Side-chain recognition between a minibinder and HscA

The target was HscA from Alphaproteobacteria, an Hsp70-family chaperone involved in iron-sulfur protein assembly. The sequence used, which may represent a single domain, was: MLAVSAEERTTGVAQRIEVKPSYGLSHDDMADMLYDSLEYAEADVTQRLLVEARVEARRNLLALEAALANDGSLLAAAERATLDAARSHLEAAVSGEDRDAINAAAEALEGLSKPFAERRMDRGIREALAGLSVGELESRVGE

The starting design was a 63-residue minibinder with three helices: MRFRRLLFRALFGPGDGGGSFAEVFPSLRPLAAEAAGEEDRKDAREVERWLAYARRKVRELAS

Structure prediction before any mutation:
């Protein structure tokens, strides 16, 4: 029985199986190779999920950083310090190996950023009202 | 989850004051419509809360 296929070209387990010099393997040897292949597949999925969490967290950190650069004056010093601490906590989690820690830190940052998001939206509405009538603006919002 | 992260980027994504306002409302409504699961329902309610907030502020600031 061969556990190797062309679709396994991305795993090192498949390569180890292919270099065997003969097919005179015992039943126990074949079971061990199957378990090793499953363990590598589970580790690969775990690693891909971790990488995905890092990428998404970094995208959100970049968006918030840009917003702070443009609109940081909307925050009191204490509020900015709170966001900066939460940003640093998420950045540290992203450098680690714990997906759950990344997700928890990201959720905390999201919650702490809500007043900032509200003030940016308020500023945007005020700027839009300076250039538009109330009726025109309400039509664009859909009531 | 996916909706929560997309919501974050909609709220803090690039834009100017007028453009950000115009972009936030159109970006939030499709997210609410796409939520289907229990976790997605929490995210959809959060999107709807932001829409309600913006409508209230338009009325308050225009008065």
């Amino acid at each position: 029985m061969l556990a190797v296929s062309a679709e396994e070209r991305t795993t090192g387990v498949a390569q180890r199986i292919e270099v065997k010099p003969s097919y005179g393997l015992s039943h126990d040897d074949m079971a061990d190779m199957l378990y090793d292949s499953l363990e590598y597949a589970e580790a690969d999925v775990t690693q891909r999920l971790l990488v995905e969490a890092r990428v998404e967290a970094r995208r959100n950190l970049l968006a918030l950083e840009a917003a702070l650069a443009n609109d940081g004056s909307l925050l009191a010093a204490a509020e900015r310090a709170t966001l900066d601490a939460a940003r640093s906590h998420l950045e540290a989690a992203v450098s680690g190996e714990d997906r759950d820690a990344i997700n928890a830190a990201a959720e905390a940052l999201e919650g702490l950023s809500k007043p900032f998001a509200e003030r940016r939206m308020d500023r945007g509405i005020r700027e839009a009202l300076a250039g538009l009538s109330v009726g025109e603006l309400e039509s664009r919002v859909g009531e | 989850m996916r909706f929560r992260r997309l919501l974050f980027r909609a709220l803090f994504g690039p834009g100017d004051g007028g453009g950000s306002f115009a972009e936030v409302f159109p970006s939030l409504r499709p997210l609410a419509a796409e939520a289907a699961g229990e976790e997605d329902r929490k995210d959809a309610r959060e999107v709807e809360r932001w829409l309600a907030y913006a409508r209230r502020k338009v009325r308050e600031l225009a008065s």

The site on HscA was helical, lay within Glu56 to Ala67 and Glu107 to Leu129, and mixed charged with nonpolar side chains. All structures and changes in binding described here came from computation, not measurement. Each step was compared with the baseline, the best design up to that point.

F12N was predicted to make binding weaker. It replaced an aromatic ring in the binder's first helix with a small polar amide. Neither the starting design nor the variant could be placed reliably on the target, so no contact explained the result, and the baseline stood.

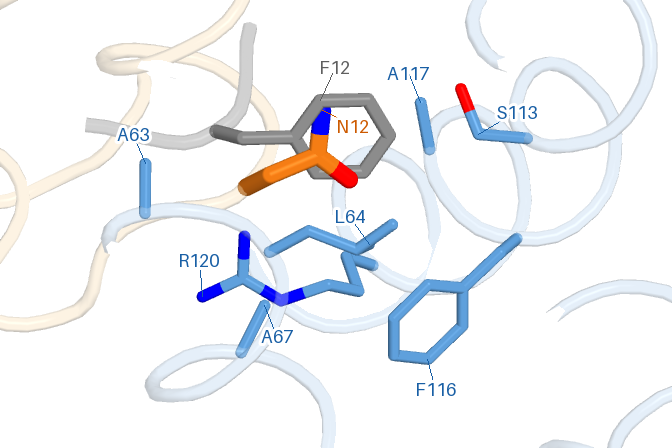
F12N is shown with the old side chain in gray, the new one in orange, and target residues including Leu64, Phe116 and Arg120 in blue. Each close-up shows one of several predicted models, with close polar atoms joined by dashes; the text counts only contacts that most of the models share.

Variant L11W+E46Q+V58I was classed as lowering predicted affinity. It enlarged a nonpolar side chain in the first helix, and removed a charge and added a methylene group in the third. The binding geometry remained uncertain, offering no explanation, and the set was dropped.

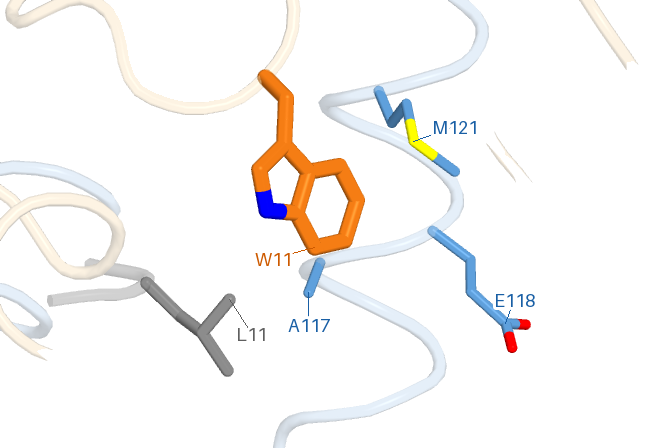
L11W is shown near target Ala117, Glu118 and Met121, with the old binder laid onto the new pose.

R9F+Y53V+K57R in the binder was expected to lower affinity for the target. The first helix traded a charge for a ring, while the third lost a ring and exchanged one basic residue for another. Again there were no dependable contacts to interpret, and the starting design remained the baseline.

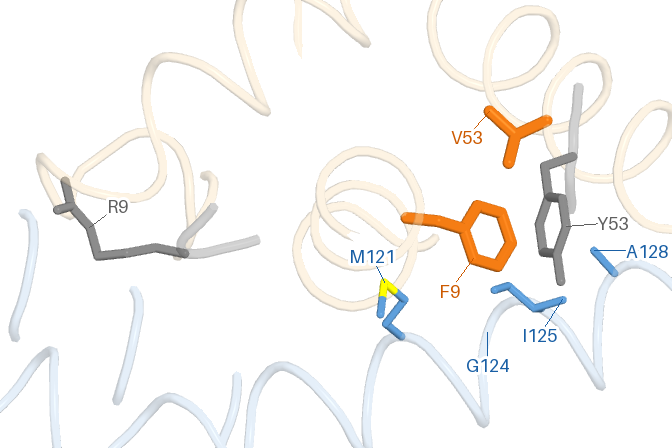
R9F and Y53V are shown with target Met121, Gly124, Ile125 and Ala128, the old binder being laid onto the new pose.

L61F made predicted binding stronger and was carried forward. With leucine near the end of the third helix, the binder had lacked a defined position; with phenylalanine it had one, and the ring lay against target Asp122, Ile125 and Arg126. The broader side chain probably covered the isoleucine and the aliphatic parts of its charged neighbors more fully.

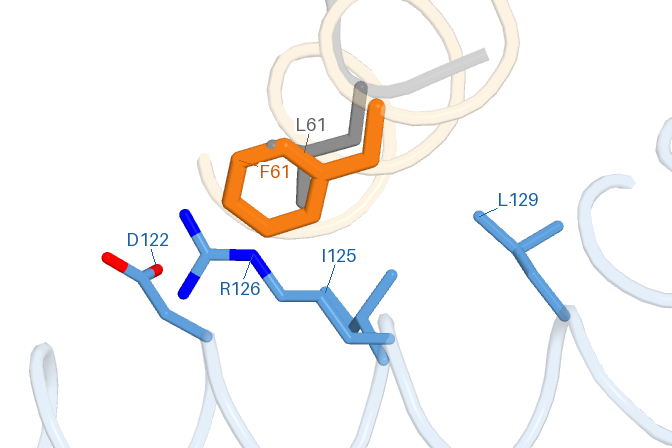
L61F is shown with target Asp122, Ile125, Arg126 and Leu129.

Variant R4A+R5K+F8Y was predicted to be strongly affinity-lowering and was discarded. In the baseline's first helix, Arg4 formed a salt bridge with target Glu110, Arg5 paired with target Glu52, and Phe8 rested on target Asn60, Leu64 and Glu110. The variant had no reliable placement. Losing the Arg4 charge or burying a tyrosine hydroxyl could have been costly, but the effects were not separated.

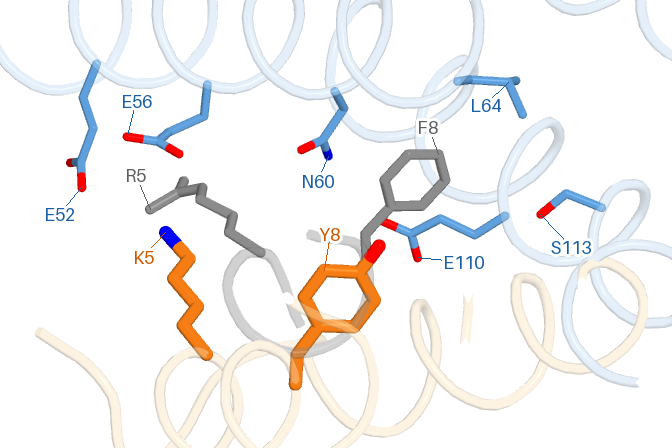
F8Y and R5K are shown on the earlier design's pose, with target residues including Glu52, Asn60, Leu64 and Glu110.

Y53R in the binder was expected to lower affinity sharply. Tyr53, in the third helix, had packed against target Glu118 and Met121 and hydrogen-bonded to Asp122. Arginine might seem suited to those acidic neighbors, yet the complex became ill-defined, suggesting that a flexible cation could not replace a rigid ring with a well-placed hydroxyl. Tyrosine stayed.

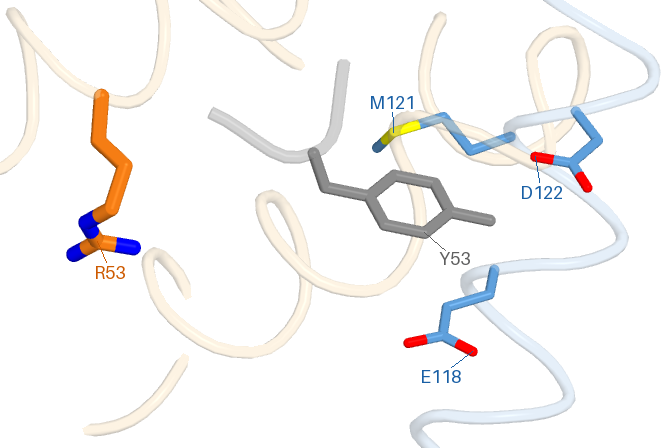
Y53R is shown on the earlier design's pose, beside target Glu118, Met121 and Asp122.

Y53A made computed binding much weaker and was also rejected. Alanine removed both the ring that covered target Met121 and the hydroxyl that reached Asp122, and the binder again lost its defined position. Taken with the arginine result, this pointed to loss of the tyrosine itself as the likely cause.

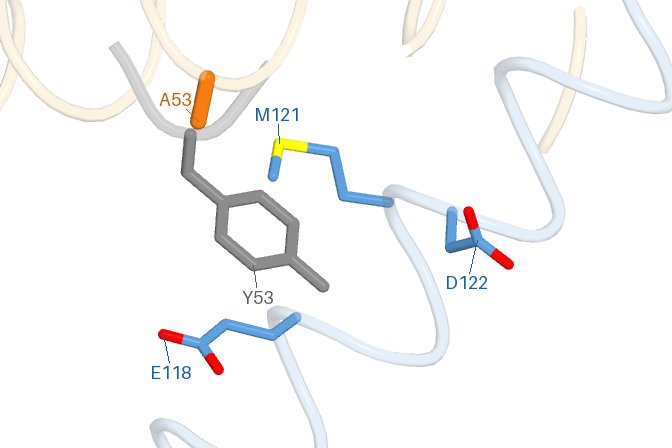
Y53A is shown with target Glu118, Met121 and Asp122.

Variant R5G was predicted to be affinity-enhancing and became the baseline. Binder Arg5 had paired with target Glu52 and leaned on Glu56, whereas glycine only grazed Glu56 and Asn60. One helical turn away, binder Arg9 gained a hydrogen bond to target Asn60. Removing the long side chain may have let the first helix settle more favorably, outweighing the lost salt bridge.

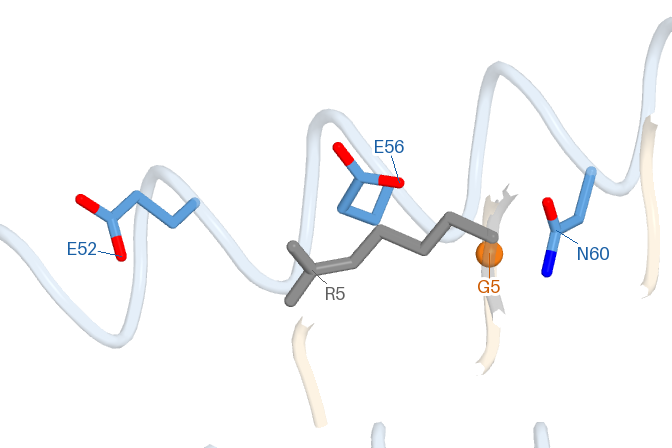
R5G is shown with target Glu52, Glu56 and Asn60.

D16E+F21R+K57E in the binder was expected to lower affinity greatly, and the baseline was kept. Loop residue Asp16 had made no lasting contact, but Phe21 in the second helix had touched target Ile125, and Lys57 in the third had paired with target Asp122. The variant could not be positioned with confidence. A charge beside the isoleucine and a carboxylate facing the aspartate were both plausible causes.

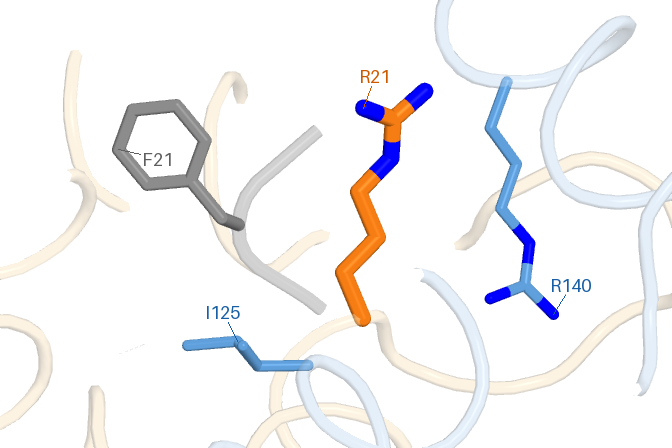
F21R is shown on the earlier design's pose, with target Ile125 and Arg140.

M1S+G19N+K57R made modelled binding stronger, and all three substitutions were retained. Binder position 1 had no persistent contact before or after. In the loop, Asn19 packed against and hydrogen-bonded to target Arg120, which glycine had only brushed. Arg57 preserved the salt bridge to target Asp122, although it approached the like charge of Arg126, and binder Phe21 gained contact with target Ala128. The new loop interaction may have helped, but its share was not isolated.

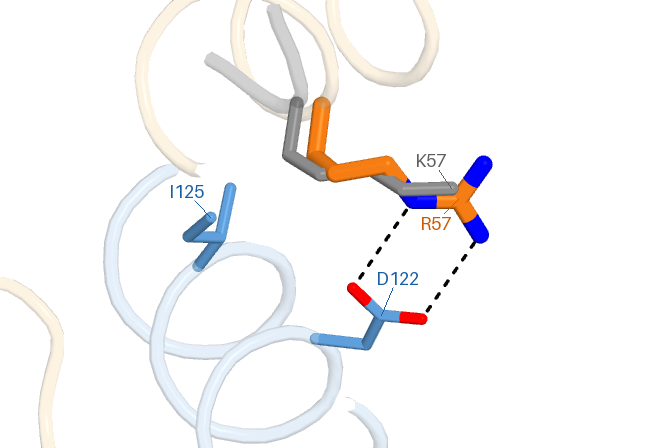
K57R is shown with target Asp122 and Ile125.

The reversion F61L was computed to be affinity-lowering. Leucine still reached target Ile125 and Arg126 but no longer Asp122. Elsewhere, binder Asn19 lost its hydrogen bond, and Phe21 exchanged contact with target Ala128 for Met121. The larger ring thus appeared useful in a second sequence background, and it was kept.

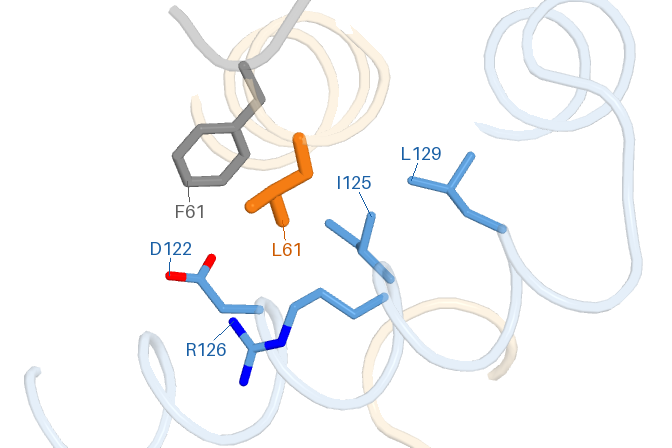
F61L is shown with target Asp122, Ile125, Arg126 and Leu129.

G15S+V24Q+F25I in the binder was expected to raise affinity for the target and gave the new baseline. Loop position 15 remained without a steady partner. In the second helix, Gln24 gave up valine's contact with target Met121, while Ile25 lightly touched that methionine, as Phe25 had not. Binder Phe21 gained Met121 and lost Ala128, and the Asn19 hydrogen bond disappeared, so that bond was evidently dispensable. Repacking around the methionine may have contributed, though the contacts did not clearly explain the gain.

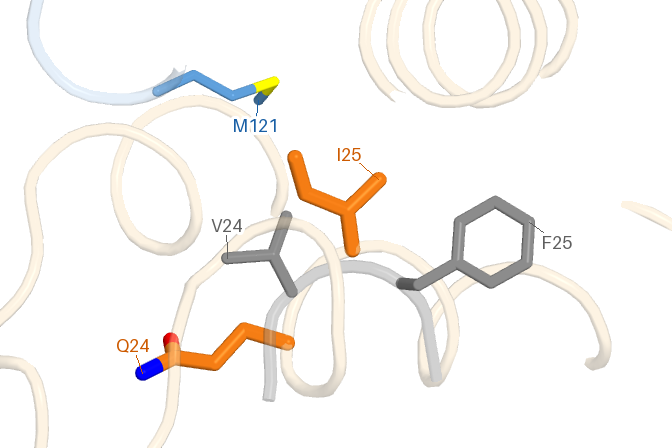
V24Q and F25I are shown near target Met121, with the old binder laid onto the new pose.

A22P made predicted binding weaker and was not adopted. Unlike alanine, proline at this second-helix position contacted target Met121. Binder Ser20 also gained packing and a hydrogen bond at target Arg120, and binder Glu23 paired with target Arg140. However, the backbone of binder Gly13 lost its hydrogen bond to Arg120, and Phe21 left Met121. Proline's constrained backbone may have rearranged the region, trading useful interactions for poorer ones.

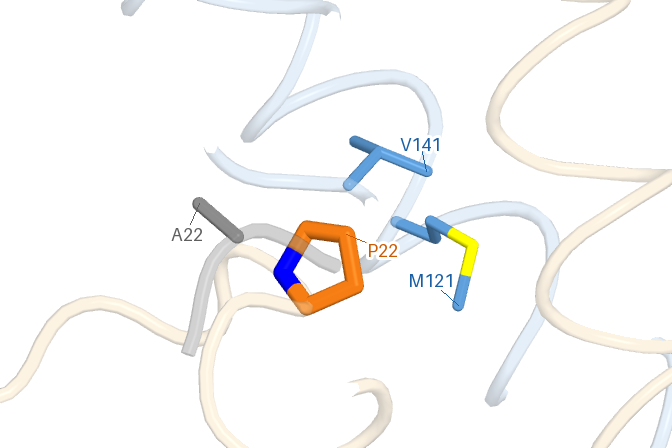
A22P is shown with target Met121 and Val141, the old binder being laid onto the new pose.

Variant F21Y was predicted to be roughly affinity-preserving. The ring still lay on target Met121 and Ile125, while packing against Gly124 gave way to a hydrogen bond with its backbone. That bond perhaps only repaid the cost of stripping water from the hydroxyl. The baseline kept phenylalanine.

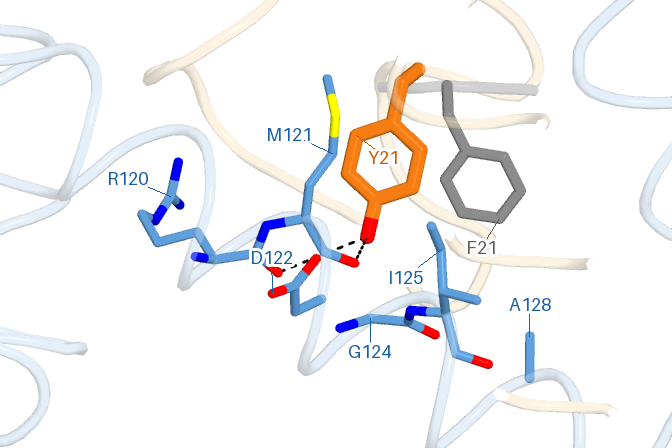
F21Y is shown with target residues including Met121, Gly124 and Ile125.

R4P+G5A+I25K in the binder was expected to lower affinity severely and was set aside. Arg4 had supplied the salt bridge to target Glu110, whereas Gly5 and Ile25 had made only glancing contacts. No trustworthy binding geometry remained. As in the set containing R4A, loss of the arginine was a plausible cause, although proline in the helix or lysine near target Met121 could also have mattered.

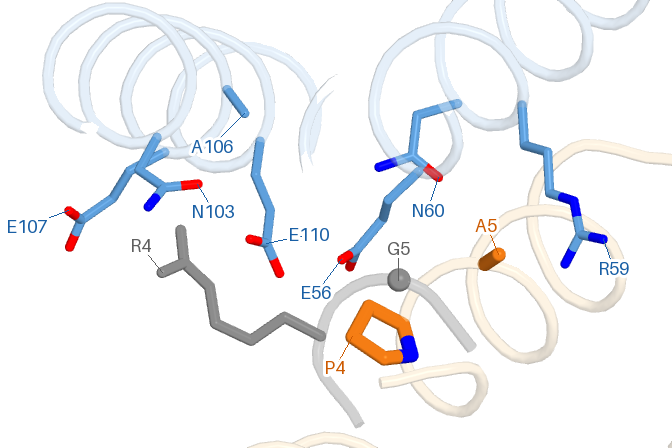
R4P and G5A are shown with target residues including Glu56, Asn60, Glu107 and Glu110.

F21Y+I25R+R57Q made computed binding much weaker and was not retained. The variant had no well-defined position on the target. Because F21Y alone had been tolerated, suspicion fell on the charge introduced near target Met121 and on the loss of binder Arg57's salt bridge to target Asp122. Their contributions could not be distinguished.

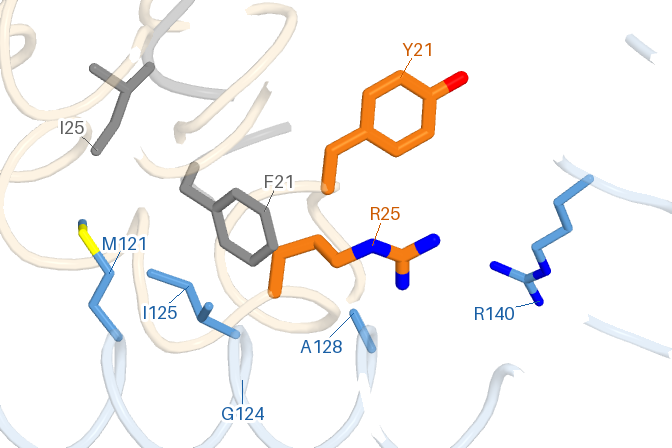
F21Y and I25R are shown on the earlier design's pose, with target residues including Met121, Gly124 and Ile125.

The best design overall carried M1S+R5G+G15S+G19N+V24Q+F25I+K57R+L61F. It was predicted to bind far better than the starting design, through a confidently modelled interface. Its sequence was: SRFRGLLFRALFGPSDGGNSFAEQIPSLRPLAAEAAGEEDRKDAREVERWLAYARRRVREFAS

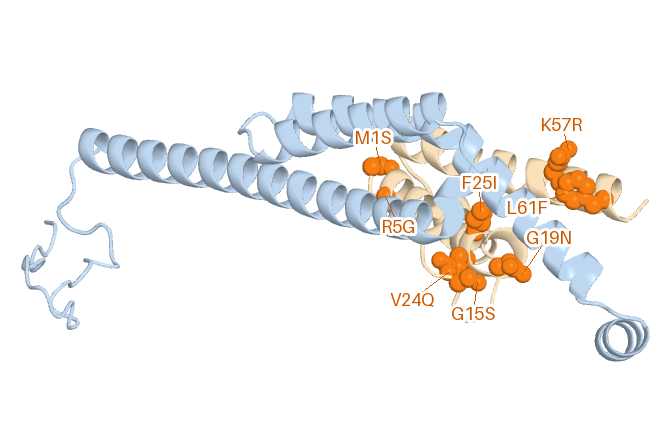
The whole final complex is shown with the target in pale blue, the binder in pale orange, and side chains differing from the start as orange spheres.

The predictions favored a binder that laid aromatic rings along the target's helices. The clearest evidence was for Tyr53, against target Glu118, Met121 and Asp122, and for Phe61, against target Asp122, Ile125 and Arg126. Binder position 21 accepted phenylalanine or tyrosine over target Met121 and Ile125. In the final model, binder Phe12 occupied a broad patch including target Ala63, Leu64, Ala67 and Phe116. Binder Phe8, Leu11, Trp50, Val58 and Ala62 extended the nonpolar face, though none of these five was tested alone.

Around that face, the favored design paired binder Arg4, Arg9, Glu46 and Arg57 with target Glu110, Glu56, Lys114 and Asp122, respectively, and glycine was preferred to arginine at binder position 5. The predictions disfavored removing the binder's rings at positions 12, 53 or 61 and placing proline at 22. With less certainty, because the substitutions came in groups, they also argued against losing the positive charges at 4 and 57 or introducing them at 21 and 25, where the binder faced nonpolar target side chains.